Engineer: The target is the ribosomal silencing factor RsfS from Bacteroidota: MNKTQVSAPGKLDRIIIDCIQEKKGADIVQINLSNIDNSVCEFFIIAHGDSSTQVKAIAAHIEDYLRKQHKIRPLHTEGYENAQWVLLDYNSIVVHIFQQETREYYKLEELWADAELEKISETGREEF

The starting binder is this nanobody: QVQLVESGGGMVQPGGSLRLSCAASGFRLFTFGMSWVRRAPGKGPEWVSYIEVLFGKIIYADSVKGRFTISRDNAKNTLYLQMNSLKPEDTALYYCARHGFGGSSEAAYWGQGTQVTVSS

Structure prediction before any mutation:
């Protein structure tokens, strides 16, 4: 008796990462927050584009795909107007898409000493 | 709509204590760096304390170290400032401010402020 739905591919984080990769988002980092006391979400997903147009395209693709394919809408979005930094809050996952210069200014990954980090490489050959 | 509402100000004698609250709505406090900023009469804004996103770094201005404590309750979406050993020079309008990641001084959202007056 085979149950092809035993593990529905309900990995929202993976779907979001795939959407970012389809639009050539760079330096994708997933931060696991589930081990932090008083955490109200599971993951941050962070990436950047090299222009405001690319940042908008990445963020819009995530929203469009999740809405059309999974009927999922964010609780809150912010930053589309100038697209230096776009935030998509999907409750259990918060997505941050930056222009690269803005990302470097904030040094976001250095702020979370207690969180588990996972870097997603497009080449699969990054050394860490 | 992003909103920050400060409360808990008042008049207090030197050496007294107050606890300020900042209720946030329209966003989750957890996802942004937050500050307390004060403006004394006739002076420009003075940064008081900062708490980075999540459980990140907490930083205080030298003038308040050891007397003030910033904290937040993510479930209540509320930021706090516990002020002890208050001095007349702490008299100011106190604001809660939301930053982007990394503590940019270019915070986009401010509350209306709550007045703290310390006098004998």
């Amino acid at each position: 008796m085979n149950k092809t739905q035993v593990s529905a591919p309900g990995k929202l984080d993976r779907i979001i990462i795939d959407c970012i990769q389809e639009k050539k988002g760079a330096d994708i980092v997933q931060i696991n927050l589930s081990n932090i006391d008083n955490s109200v979400c599971e993951f941050f997903i962070i990436a950047h584009g090299d222009s405001s147009t690319q940042v908008k395209a990445i963020a819009a693709h995530i929203e469009d795909y999740l809405r059309k394919q999974h009927k999922i809408r964010p609780l809150h979005t912010e930053g589309y107007e100038n697209a230096q930094w776009v935030l998509l809050d999907y409750n259990s996952i918060v997505v941050h898409i930056f222009q690269q210069e803005t990302r470097e200014y904030y040094k976001l990954e250095e702020l979370w000493a207690d969180a588990e980090l996972e870097k997603i490489s497009e080449t699969g050959r990054e050394e860490f | 709509q992003v909103q920050l509402v400060e409360s808990g100000g008042g008049m207090v004698q030197p050496g007294g204590s107050l606890r300020l609250s900042c209720a946030a709505s329209g966003f989750r406090l957890f996802t942004f760096g937050m500050s307390w900023v004060r403006r004394a009469p006739g002076k420009g804004p003075e940064w008081v304390s900062y708490i980075e996103v999540l459980f990140g770094k907490i930083i205080y201005a030298d003038s308040v170290k050891g007397r003030f404590t910033i904290s937040r309750d993510n479930a209540k979406n509320t930021l706090y400032l516990q002020m002890n050993s208050l001095k007349p020079e702490d008299t100011a309008l106190y604001y809660c401010a939301r930053h982007g990641f990394g503590g940019s001084s270019e915070a986009a959202y401010w509350g209306q402020g709550t007045q703290v007056t310390v006098s004998s």

How does it sit?

Analyst: The structures and every gain or loss in binding are computed, with no measurement to confirm them. Numbering runs sequentially along each chain, without an antibody scheme.

In CDR1, the binder's Arg28 forms a salt bridge with target Asp89 and hydrogen bonds to the backbone of target Val40 and Asn91. In CDR2, Val53 and Leu54 rest on target Phe44 and Trp112. In CDR3, Arg98 pairs with target Glu78, while Phe101 lies in a largely aromatic target patch including Phe44, Trp85 and Phe98.

Engineer: What does G26N/R28M/G102R/S104I do?

Analyst: Predicted affinity decreases, and no reliable pose emerges. Methionine cannot reproduce the salt bridge of binder Arg28, a plausible cost, though the other changes may contribute.

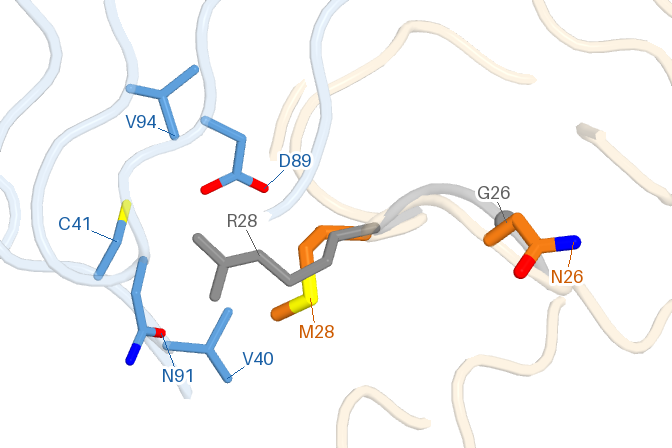
R28M and G26N are overlaid on the earlier pose, with old side chains gray, new ones orange, and target residues including Val40, Asp89 and Asn91 blue. Throughout, dashed lines are the polar contacts of just the one model drawn; the text goes by what most predictions agree on, which may be fewer bonds.

Engineer: And F30T/L54V/G56W/Y109K?

Analyst: It underperforms the start in silico. Its placement is uncertain, so I can only infer that shrinking binder Phe30 and Leu54 sacrifices packing around target Val40 and Trp112.

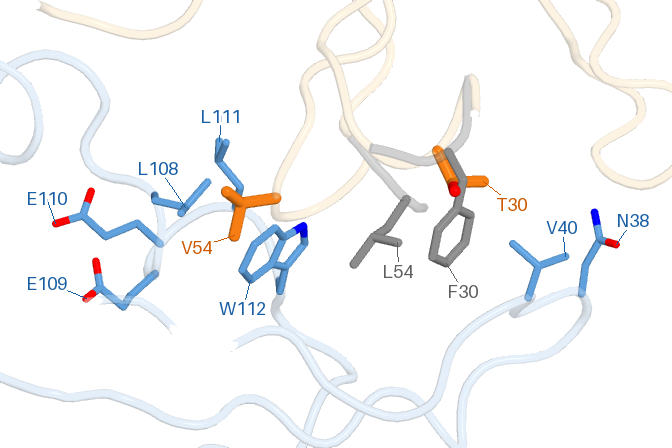
L54V and F30T are overlaid on the earlier pose near target Val40, Leu111 and Trp112.

Engineer: What about R28N/F30V/R98K/F101I?

Analyst: Predicted affinity is lower, so the start remains the incumbent. The binder gives up both salt-bridging arginines and two interface rings, but without a dependable pose the cause stays open.

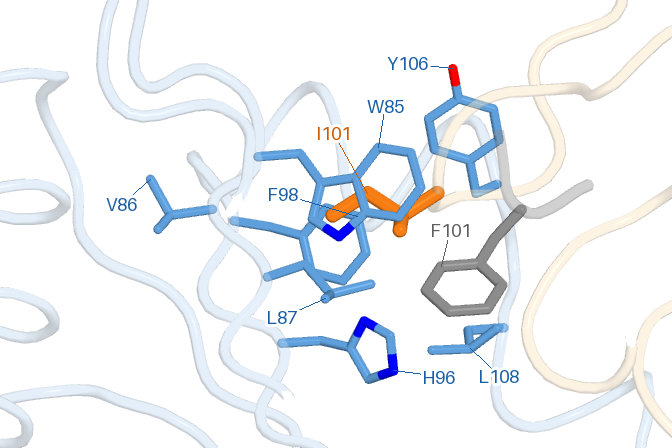
F101I is overlaid on the earlier pose near target Trp85, His96 and Phe98.

Engineer: How does T31L/L54F/F55R/G102A fare?

Analyst: Predicted affinity increases, making this design the incumbent. Binder Phe54 keeps leucine's contacts with target Phe44 and Trp112, leaves Leu33, and adds Trp85, Leu108 and Leu111, a hydrophobic patch suited to a broad ring. Binder position 55 leaves target Ile36, and its arginine lies against target Trp112, hydrogen bonds to the Leu111 backbone and pairs with Asp114.

Binder Leu31 meets target Leu87, where threonine touched Phe44 and Val94. Binder Ala102 touches target Trp85 and makes a backbone hydrogen bond to Tyr106. No single change can take the credit.

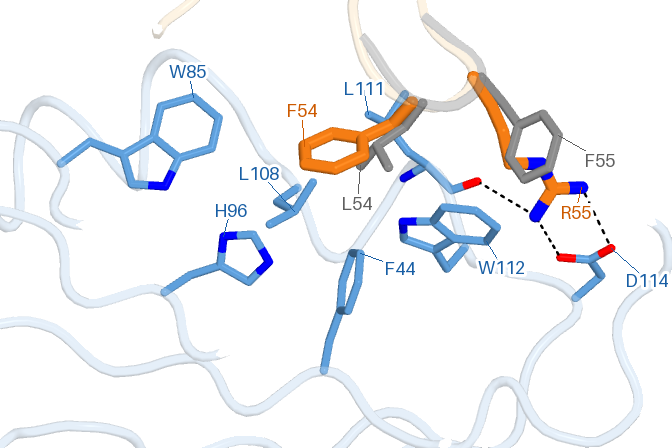
L54F and F55R appear near target Phe44, Trp112 and Asp114, with the old binder overlaid on the new pose.

Engineer: What follows from V53M/A102M?

Analyst: This design outperforms the incumbent in silico, and both changes carry forward. Binder Val53 only grazes target Leu111, whereas Met53 reaches target Trp85. Binder Met102 keeps the backbone bond to target Tyr106 and now packs against it too. Longer, flexible side chains probably fit these aromatics better, though their contributions are not separated.

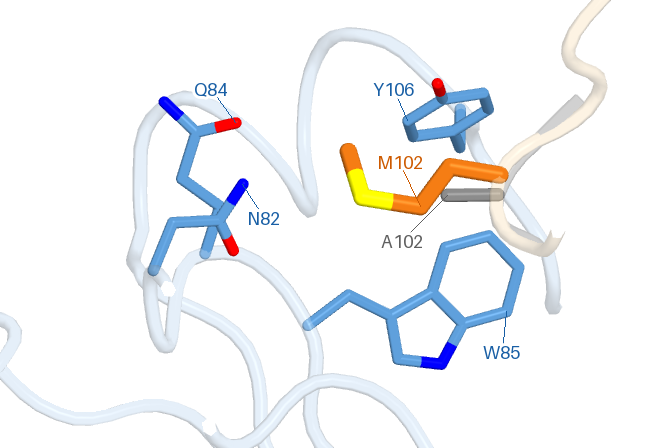
A102M is shown beside target Gln84, Trp85 and Tyr106.

Engineer: And F54L alone?

Analyst: Predicted affinity decreases. Leucine still touches target Phe44, Leu108 and Leu111 but loses Trp85 and Trp112. This isolated reversal suggests that the ring helps by spanning the patch.

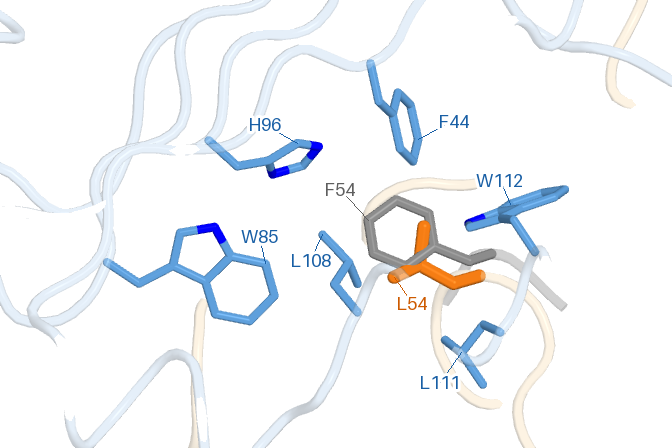
F54L is shown among target Phe44, Trp85 and Trp112.

Engineer: How about F32N/R55I?

Analyst: It underperforms in silico. Binder Phe32 rests on target His76 and Glu78, while asparagine finds no lasting partner. Binder Ile55 packs against target Leu111 and Trp112 but cannot supply arginine's hydrogen bond or salt bridge. Binder Met53 also loses target Trp85.

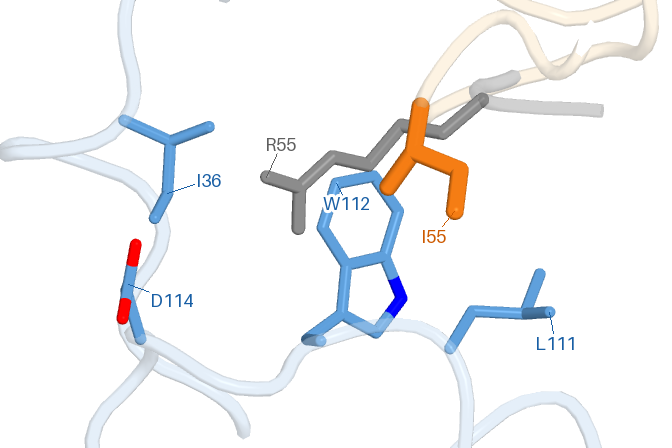
R55I appears beside target Leu111, Trp112 and Asp114.

Engineer: What does R28N/L31V/F54L/R55F give?

Analyst: Predicted affinity is far lower, with no trustworthy pose. The design includes the unfavorable F54L and removes the arginines that pair with target Asp89 and Asp114, so the losses probably compound.

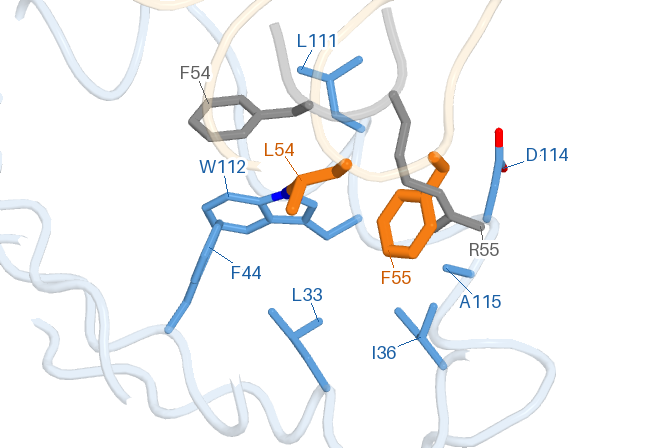
R55F and F54L are shown near target Phe44, Trp112 and Asp114.

Engineer: And R28L/F32K/R55V/M102L?

Analyst: It underperforms by a wide margin in silico. The same binder arginines become hydrocarbon side chains incapable of salt bridges. That is a likely cost, but the pose is too uncertain to confirm it.

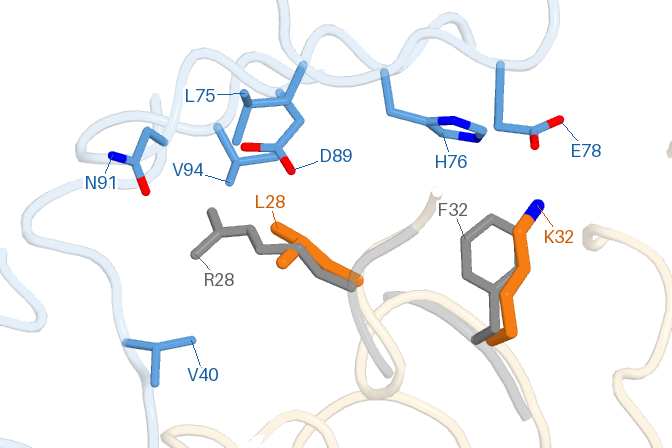
R28L and F32K are overlaid on the earlier pose near target His76, Glu78 and Asp89.

Engineer: What about R28I by itself?

Analyst: Predicted affinity decreases sharply, and this change alone leaves the binder without a convincing placement. Isoleucine has neither the charge for target Asp89 nor side-chain donors for the Val40 and Asn91 backbone, suggesting that this network anchors CDR1.

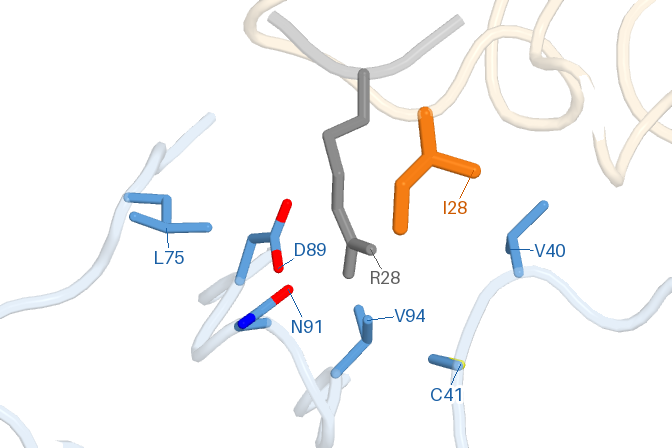
R28I is shown near target Val40, Asp89 and Asn91.

Engineer: And R28S?

Analyst: Predicted affinity is lower than the incumbent's. Serine hydrogen bonds to target Asp89 but gives up the salt bridge and the bonds to the target backbone. The remaining polar link may explain why it costs less than isoleucine.

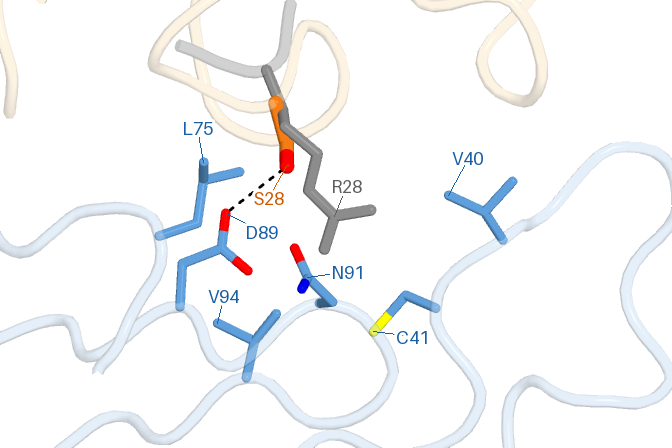
R28S appears with target Val40, Asp89 and Asn91.

Engineer: What happens with F101E?

Analyst: Predicted affinity is about unchanged, so the incumbent stays. Binder Phe101 by now lies against target Glu78, Gly79, Trp85 and Leu87, whereas glutamate only brushes Glu78 and Gly79. Meanwhile, binder Gly26 gains a backbone hydrogen bond to target His76, and binder Phe27 packs there too, possibly offsetting the loss.

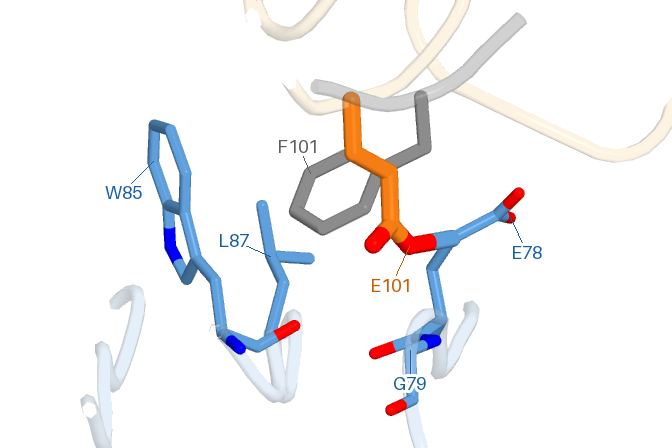
F101E is shown beside target Glu78, Gly79, Trp85 and Leu87.

Engineer: How does R28Y/F30L compare?

Analyst: Predicted affinity is much lower, and the pose is unresolved. Tyrosine lacks arginine's charge for target Asp89, which fits the other losses at binder position 28. Removing the binder's Phe30 ring from target Phe44 and Trp112 may add to the cost.

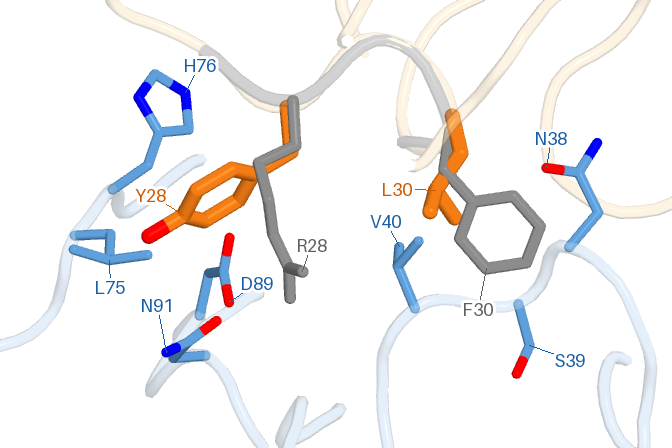
R28Y and F30L are overlaid on the earlier pose near target Val40, Asp89 and Asn91.

Engineer: And F32M/F54V?

Analyst: The design underperforms in silico, and its pose shifts. Binder Met32 loses target His76 and only skims Glu78 and Leu87. Binder Val54 retains just Phe44 and Trp112 of the target patch. Binder Leu31 gains target Phe44, but binder Phe30 loses target Trp112. Reduced aromatic packing is a reasonable explanation.

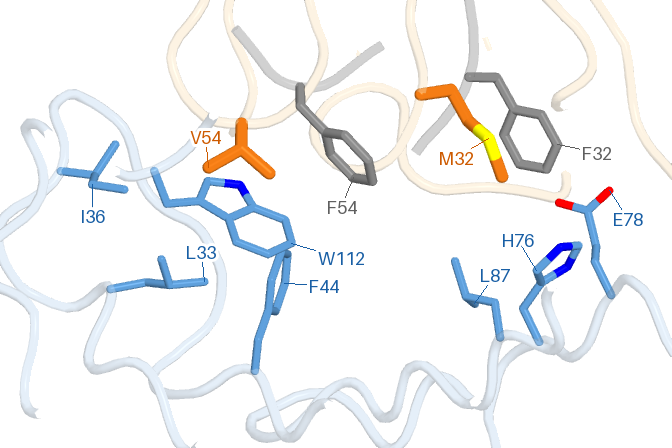
F54V and F32M appear with target Phe44, His76, Glu78 and Trp112.

Engineer: What about L31N/F54M/R55L/M102Y?

Analyst: Predicted affinity decreases. Binder Asn31 hydrogen bonds to target Asp89 but loses Val94, while binder Tyr102 keeps its backbone bond and meets target Trp85. Binder Met54 covers only target Phe44 and Trp112, and binder Leu55 trades arginine's polar links for contact with target Ile36. The new contacts apparently do not repay the losses.

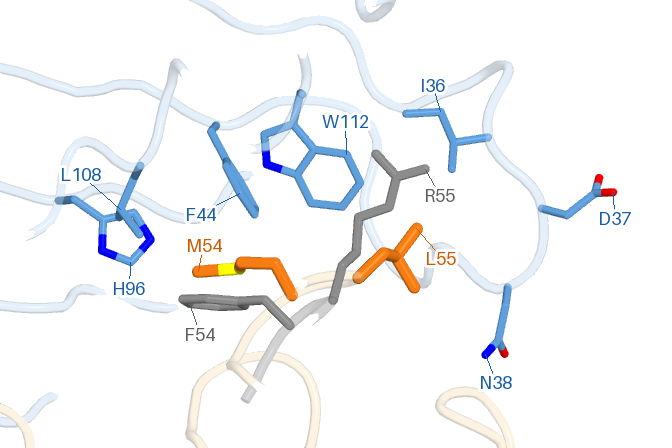
F54M and R55L are shown near target Ile36, Phe44 and Trp112.

Engineer: What does F101L do?

Analyst: Predicted affinity is far higher, and this design becomes the incumbent. Leucine keeps target Glu78, Trp85 and Leu87, releasing only Gly79, while binder Gly26 and Phe27 engage target His76 as they do with F101E. A smaller hydrophobic residue may let CDR1 settle while preserving the packing that glutamate forfeits, though the contacts do not fully explain so large a gain.

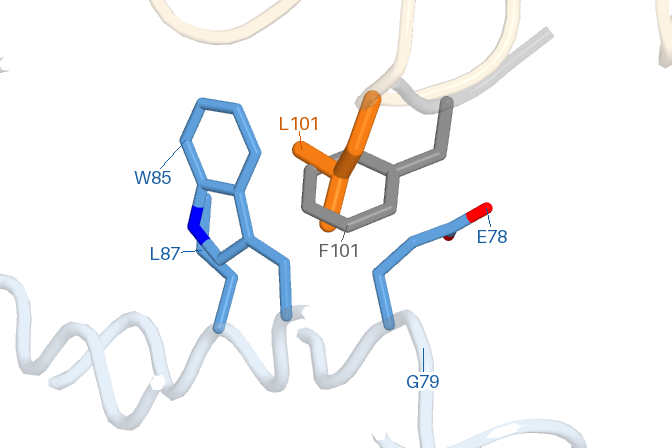
F101L is shown beside target Glu78, Gly79, Trp85 and Leu87.

Engineer: Which design is best overall?

Analyst: The one carrying T31L/V53M/L54F/F55R/F101L/G102M, whose predicted affinity is far higher than the start's and whose interface is confidently modelled: QVQLVESGGGMVQPGGSLRLSCAASGFRLFLFGMSWVRRAPGKGPEWVSYIEMFRGKIIYADSVKGRFTISRDNAKNTLYLQMNSLKPEDTALYYCARHGLMGSSEAAYWGQGTQVTVSS

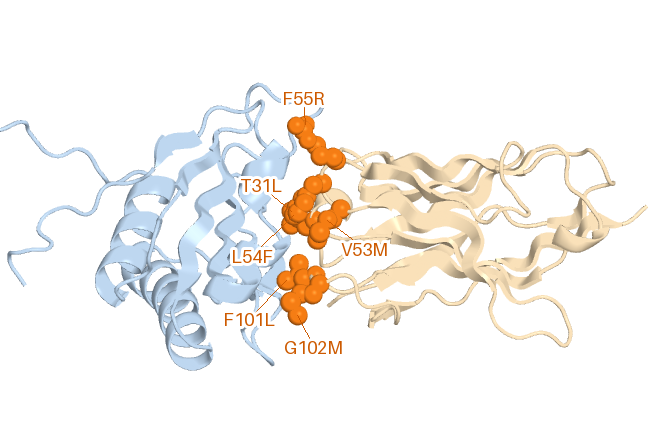
The whole final complex shows the target in pale blue and the binder in pale orange, with side chains that differ from the start as orange spheres.

Engineer: What does this target want from a binder?

Analyst: The predictions favor hydrophobic packing flanked by arginines. The best single-change evidence supports binder Arg28 for target Asp89 and the nearby backbone, binder Phe54 across target Phe44, Trp85 and Trp112, and a compact binder Leu101 against target Trp85 and Leu87.

Grouped changes support binder Arg55 facing target Asp114, binder Leu31 against target Leu87, and flexible methionines at binder positions 53 and 102 for target Trp85 and Tyr106. The binder's Phe30, Phe32 and Arg98 also sit in the interface, though none is changed alone.

The predictions argue against replacing binder Arg28 or trading its Phe54 ring for a smaller side chain and, less directly, against making position 55 purely hydrophobic. Bulk needs to match its site: phenylalanine is favored over leucine at binder position 54, and leucine over phenylalanine at 101.